Client: The target is a Nif11 domain-containing protein from Cyanophyceae.

Target sequence: MIIVTPEEISQFRSQLADNPEALAALDAIEECKGNLEAATQLIAVETTDAEVGFKAKEDSNYLENLAQKLSKIICQEEFKELMTGVLTAAIATLAASGNIPVALATPVVIYVAKIKVKDFCEAAKPES

Starting minibinder sequence: NHEYFANFDEMFNFLMLMVVSRNDRKMKAAGGASPERVAKMQKQLKYFEDLGVVTERNLDKFRKLLAKAEGS

Predicted complex (target, then binder):
Amino acid sequence: MIIVTPEEISQFRSQLADNPEALAALDAIEECKGNLEAATQLIAVETTDAEVGFKAKEDSNYLENLAQKLSKIICQEEFKELMTGVLTAAIATLAASGNIPVALATPVVIYVAKIKVKDFCEAAKPES
Amino acid sequence: NHEYFANFDEMFNFLMLMVVSRNDRKMKAAGGASPERVAKMQKQLKYFEDLGVVTERNLDKFRKLLAKAEGS
């Protein structure tokens, strides 16, 4: 279970200050007391016409499964490079390449950053 | 604790209550609910009803807020 602390939320807000959709995702994370899974599902419900096809009832690990669907993008060397600094470019790139809202890409990137992108990519089971 | 849910049903009851809270806050800030807000709330309520895991007590909280939004 990935929990984002109030201190980390503050750091991410400073890092992402120029991205209103990412800041809205951080608001959702804060409202869910740092629980990334709950926040991701809240964001998905609020973007009801989003073409992200996860059914919350059938998927108790919605965030992890969303990240794994995007692993072909996340695990490219170019994307891993974006993960080594502030996360602004990683979030924008994942949203554009994964065709998902920036608000939904935000918790995915934070998730991968907290578990470390190398560990995520080693464990990932991409569609091949 | 909101950071850990014992099961899927607890999480969706929590999420629904968060959606109620967020809609209420947005309506208060705007001084009411736009037609777009009302339509979005109607879709959200149907989603939570169709899940079948949200309690009637909690669904009633959403229904009350939606009625307020519709009635102005």

Consultant: Every structure and outcome here is a computed prediction, and none has been measured.

Client: How does the first round go, with R22L and K40R in the binder?

Consultant: It comes out behind in the prediction, so the start remains the running best. Binder R22 forms salt bridges with target E31 and E46 and lies against L42, while binder K40 hydrogen-bonds to the backbone of target E46. The edited binder cannot be placed reliably. Losing the salt bridges is a plausible cause, but either edit could contribute.

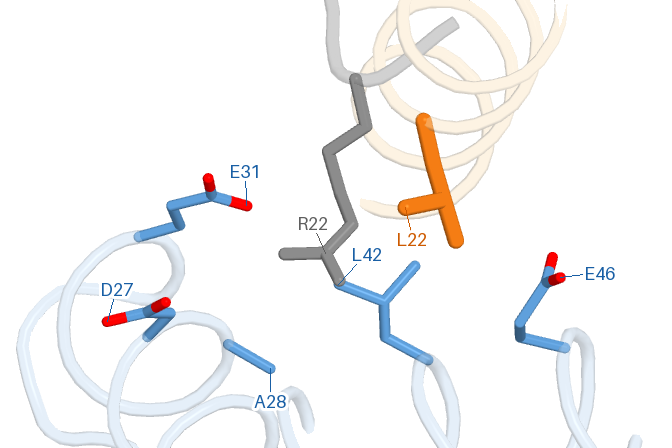
R22L is shown with the old side chain in gray, the new one in orange, and target residues including E31, L42 and E46 in blue. In every panel, a dashed line is a polar contact in that particular model; only those that persist from model to model count as bonds in the text.

Client: What about L15F with Y47N?

Consultant: The modelled interface deteriorates sharply. Binder L15 sits against target A38, Q41 and L42, and binder Y47 against target V45. With both replaced, no dependable arrangement emerges. Phenylalanine may crowd its site, and asparagine may remove useful nonpolar contact.

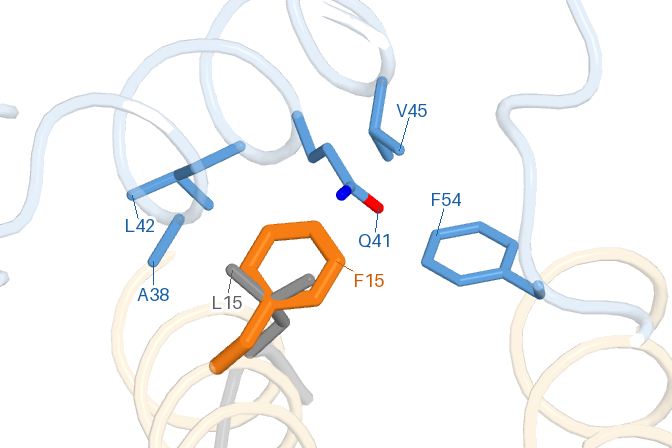
L15F is shown with target A38, Q41, L42, V45 and F54.

Client: And L15H alone?

Consultant: It falls far behind in the prediction. Leucine's contacts with target A38, Q41 and L42 give way to an uncertain placement. A rigid, polar ring probably suits this largely nonpolar patch poorly.

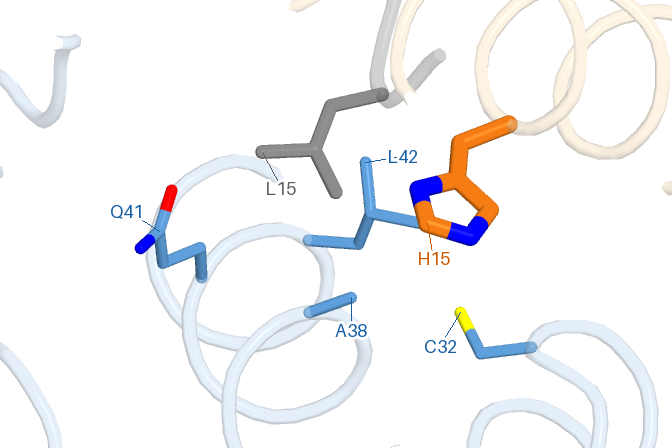
L15H appears beside target C32, A38, Q41 and L42.

Client: How do E3Q and L15A fare?

Consultant: This pair comes out behind in the prediction. Binder E3 only grazes target I3, whereas binder L15 rests against a target helix. The new contacts are unclear. Alanine may be too small to fill leucine's place, though the round does not isolate it.

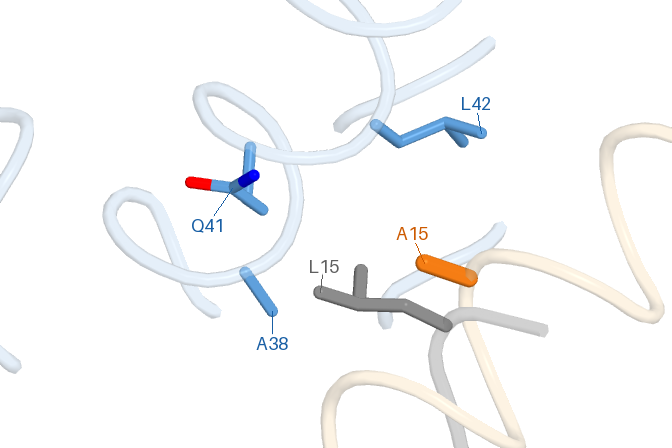
L15A is shown with target A38, Q41 and L42.

Client: What happens with R22H?

Consultant: The modelled interface deteriorates, and the start is still the running best. The binder has no trustworthy position on the target. Histidine is shorter than arginine and mostly uncharged at neutral pH, so it probably cannot bridge target E31 and E46.

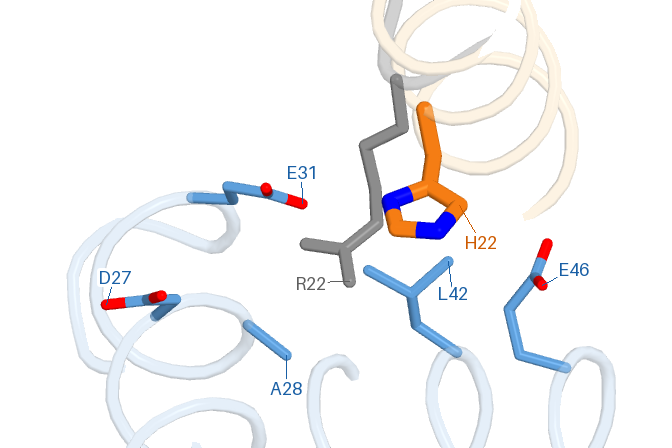
R22H appears with target residues including E31, L42 and E46.

Client: What about E3I with R25K?

Consultant: That comes out ahead in the prediction, and both edits enter the running best. In the binder's opening loop, E3 only grazes the target, but isoleucine lies against target C32 and K33 and makes a backbone hydrogen bond to N35. Binder H2 also gains contact with target I3. Meanwhile, binder R25's salt bridge to target E31 is lost, and lysine finds no lasting partner. A better-seated loop may outweigh that loss, but the edits cannot be credited separately.

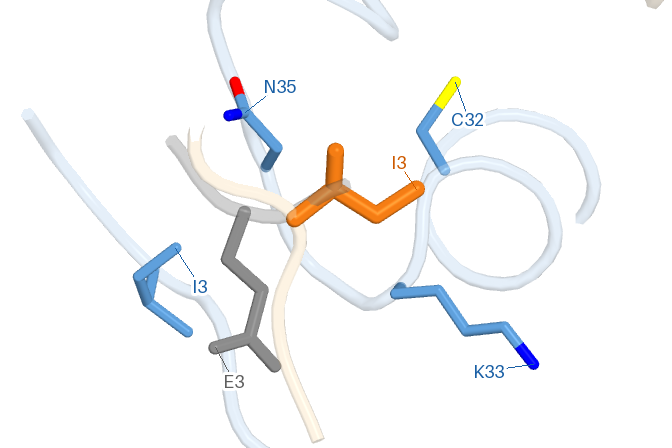
E3I is shown with target I3, C32, K33 and N35.

Client: What does N1S do on that background?

Consultant: The prediction is about level, so the edit is not kept. Asparagine and serine both merely brush target K33, which suggests that little depends on this terminal side chain.

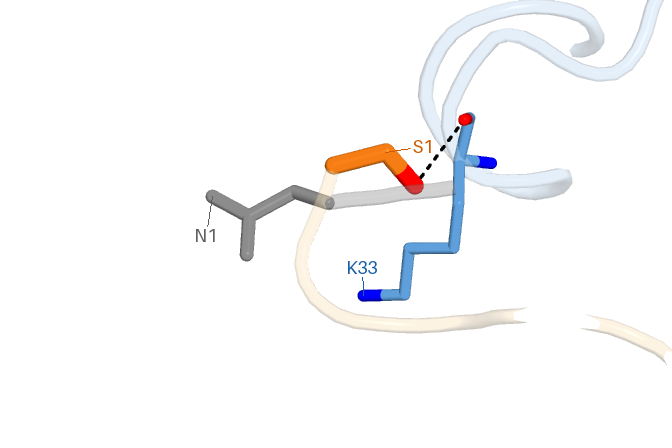
N1S appears beside target K33.

Client: And S21D?

Consultant: The modelled interface holds steady, and the running best keeps serine. Neither residue at this position in the binder's first helix makes sustained contact with the target, which may be why the added charge matters little.

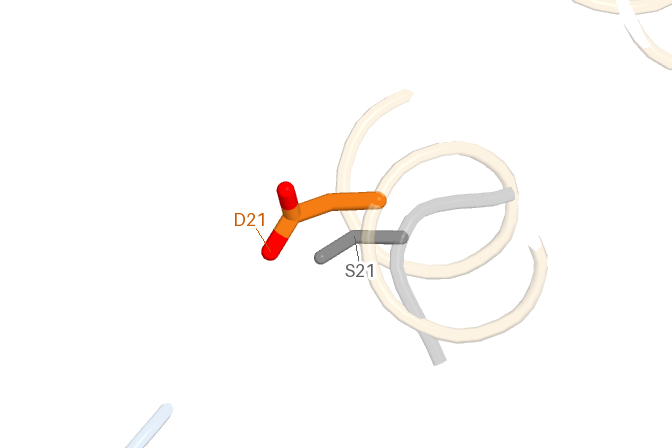
S21D is shown with no target residue close enough to be drawn.

Client: How does L15Y do?

Consultant: It lands far behind in the prediction. Leucine fits against target A38, Q41 and L42, while the tyrosine variant cannot be positioned with confidence. As with histidine and phenylalanine, the ring may be too bulky for the space.

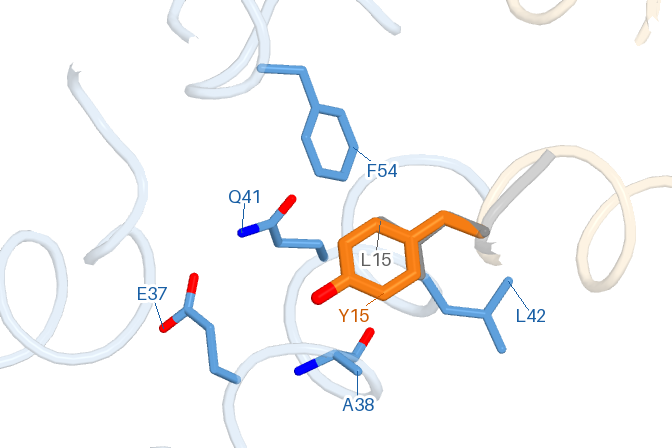
L15Y is shown with target residues including A38, Q41 and L42.

Client: What about M18Y?

Consultant: The modelled interface deteriorates greatly. Binder M18, a helical turn from L15, touches target E31 and L42, and tyrosine leaves the complex without a reliable arrangement. Flexible methionine probably fits where a stiff, wide ring does not.

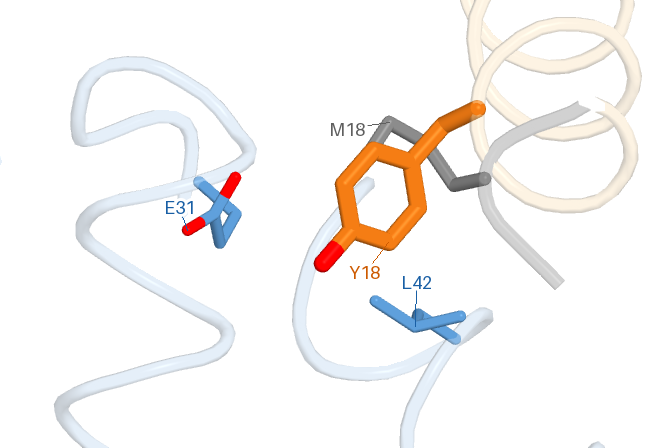
M18Y appears beside target E31 and L42.

Client: What comes of Q44R with L51F?

Consultant: They come out behind in the prediction and are not kept. In the binder's second helix, position 44 touches target V45 with either side chain. Binder L51 has no stable contact in the running best, whereas phenylalanine reaches target F54, K55 and A56.

Elsewhere, binder F8 gains contact with target K57, binder D9 forms a salt bridge to that lysine, and binder F12 trades target Q41 for F54. Binder K40 and Y47 lose their packing against target E46 and V45, respectively. Engaging the target's loop this way may cost a better fit along its helix, though neither edit can be singled out.

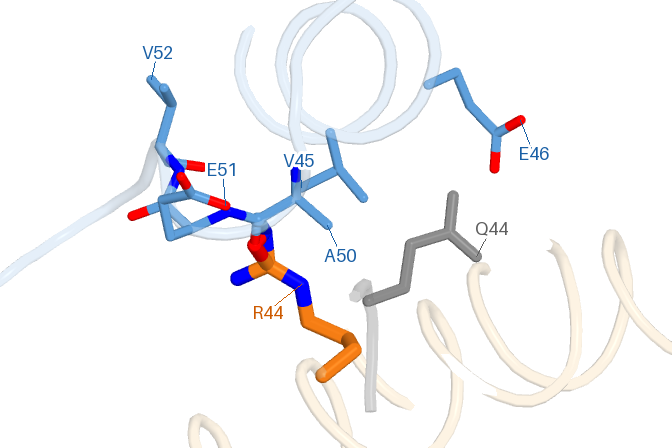
Q44R is shown with target residues including V45 and E46.

Client: How does R22H fare in the current running best?

Consultant: Here it drops far behind in the prediction. Arginine lies against target A28, L42 and E46 and forms salt bridges with E31 and E46. With histidine the placement is again uncertain, which supports a need for both reach and positive charge.

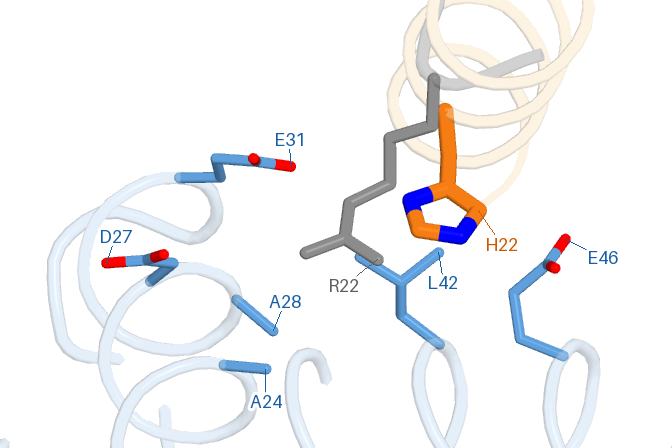
R22H appears with target residues including A28, E31, L42 and E46.

Client: And L15Q together with R22L?

Consultant: The modelled interface deteriorates severely, and no new contacts can be trusted. The pair puts a polar amide at the position facing target A38 and L42, and removes the charge that pairs with target E31 and E46. Either mismatch could be responsible.

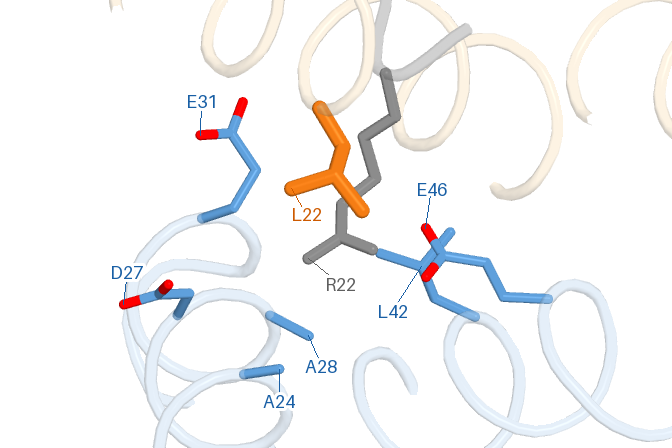
R22L is shown with target residues including A28, E31, L42 and E46.

Client: What does L15V do?

Consultant: It comes out far ahead in the prediction and becomes the running best. Valine meets the same target residues as leucine, A38, Q41 and L42, and binder F12 gains contact with target S60. Those contacts alone hardly explain so large a gain. Valine may let the helices sit more snugly, being smaller than leucine or the rings, fuller than alanine and less polar than glutamine.

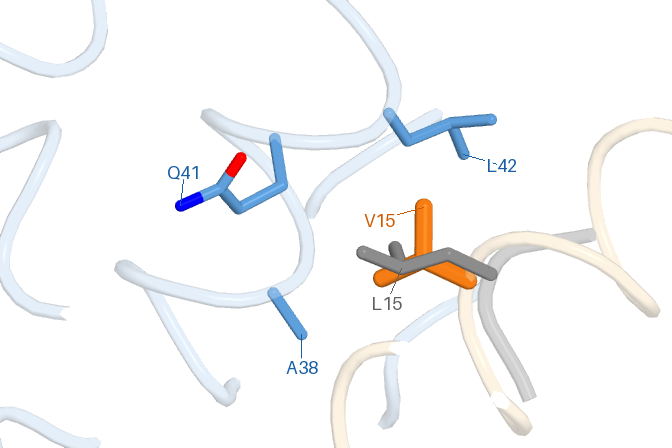
L15V appears beside target A38, Q41 and L42.

Client: How about F12M?

Consultant: The modelled interface improves, so the edit is carried forward. In the binder's first helix, phenylalanine touches target Q41 and S60, while methionine keeps only Q41. Binder R22 also gains packing against target E31. A flexible side chain may ease the fit, but the contacts offer no clear explanation.

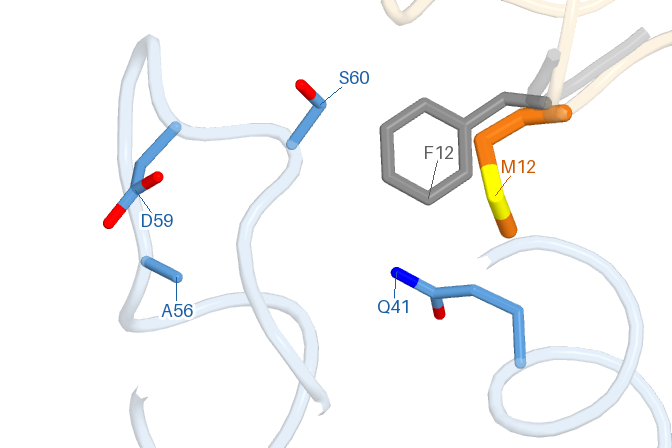
F12M is shown with target Q41, A56, D59 and S60.

Client: And H2P with F8Y?

Consultant: The pair comes out ahead in the prediction and joins the running best. Proline keeps histidine's contact with target I3 and may stiffen the binder's loop. Where binder F8 touches target S60, tyrosine meets E58, D59 and S60, a polar loop that may suit its hydroxyl. Binder R22 loses its packing against target E31 but keeps the salt bridge. Each edit's share of the gain is unknown.

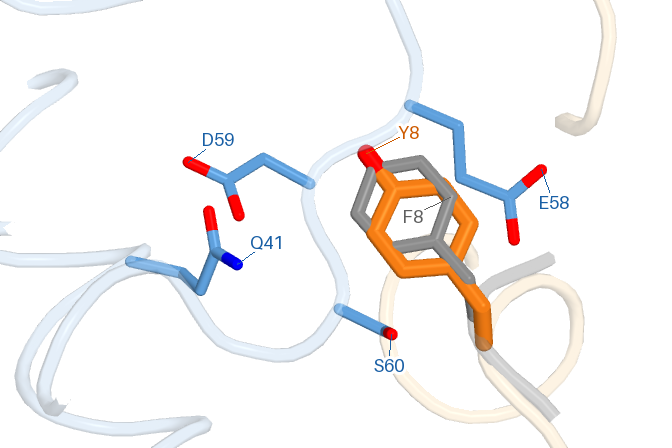
F8Y appears with target Q41, E58, D59 and S60.

Client: Which design is best overall?

Consultant: The one carrying H2P, E3I, F8Y, F12M, L15V and R25K, which stands far ahead of the start in the prediction.

Its sequence: NPIYFANYDEMMNFVMLMVVSRNDKKMKAAGGASPERVAKMQKQLKYFEDLGVVTERNLDKFRKLLAKAEGS

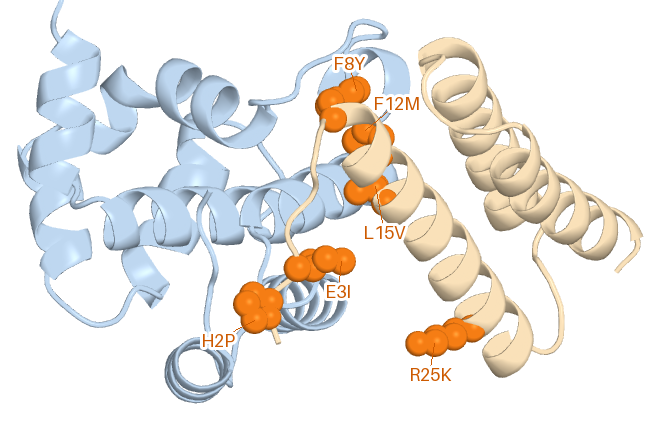
The whole final complex is shown with the target in pale blue, the binder in pale orange, and the side chains that differ from the start as orange spheres.

Client: What does this target want from a binder?

Consultant: The predictions favor a first helix with a compact nonpolar side chain at position 15, valine being the best tried, against target A38, Q41 and L42. They also favor flexible methionine at binder position 18, and arginine at 22 to bridge target E31 and E46.

Around that core, the favored design has methionine at 12 beside target Q41. With less certain individual credit, it has proline at 2 and isoleucine at 3 in its loop, and tyrosine at 8 facing target E58 to S60. In the second helix, binder Q44, Y47 and F48 surround target V45, while binder K40 hydrogen-bonds to the backbone of target E46.

The predictions argue against rings at binder position 15, and probably alanine or glutamine there too. They also disfavor tyrosine at 18, shorter uncharged residues at 22, and apparently any extra contact with the target's loop that comes at the expense of its V45 and E46.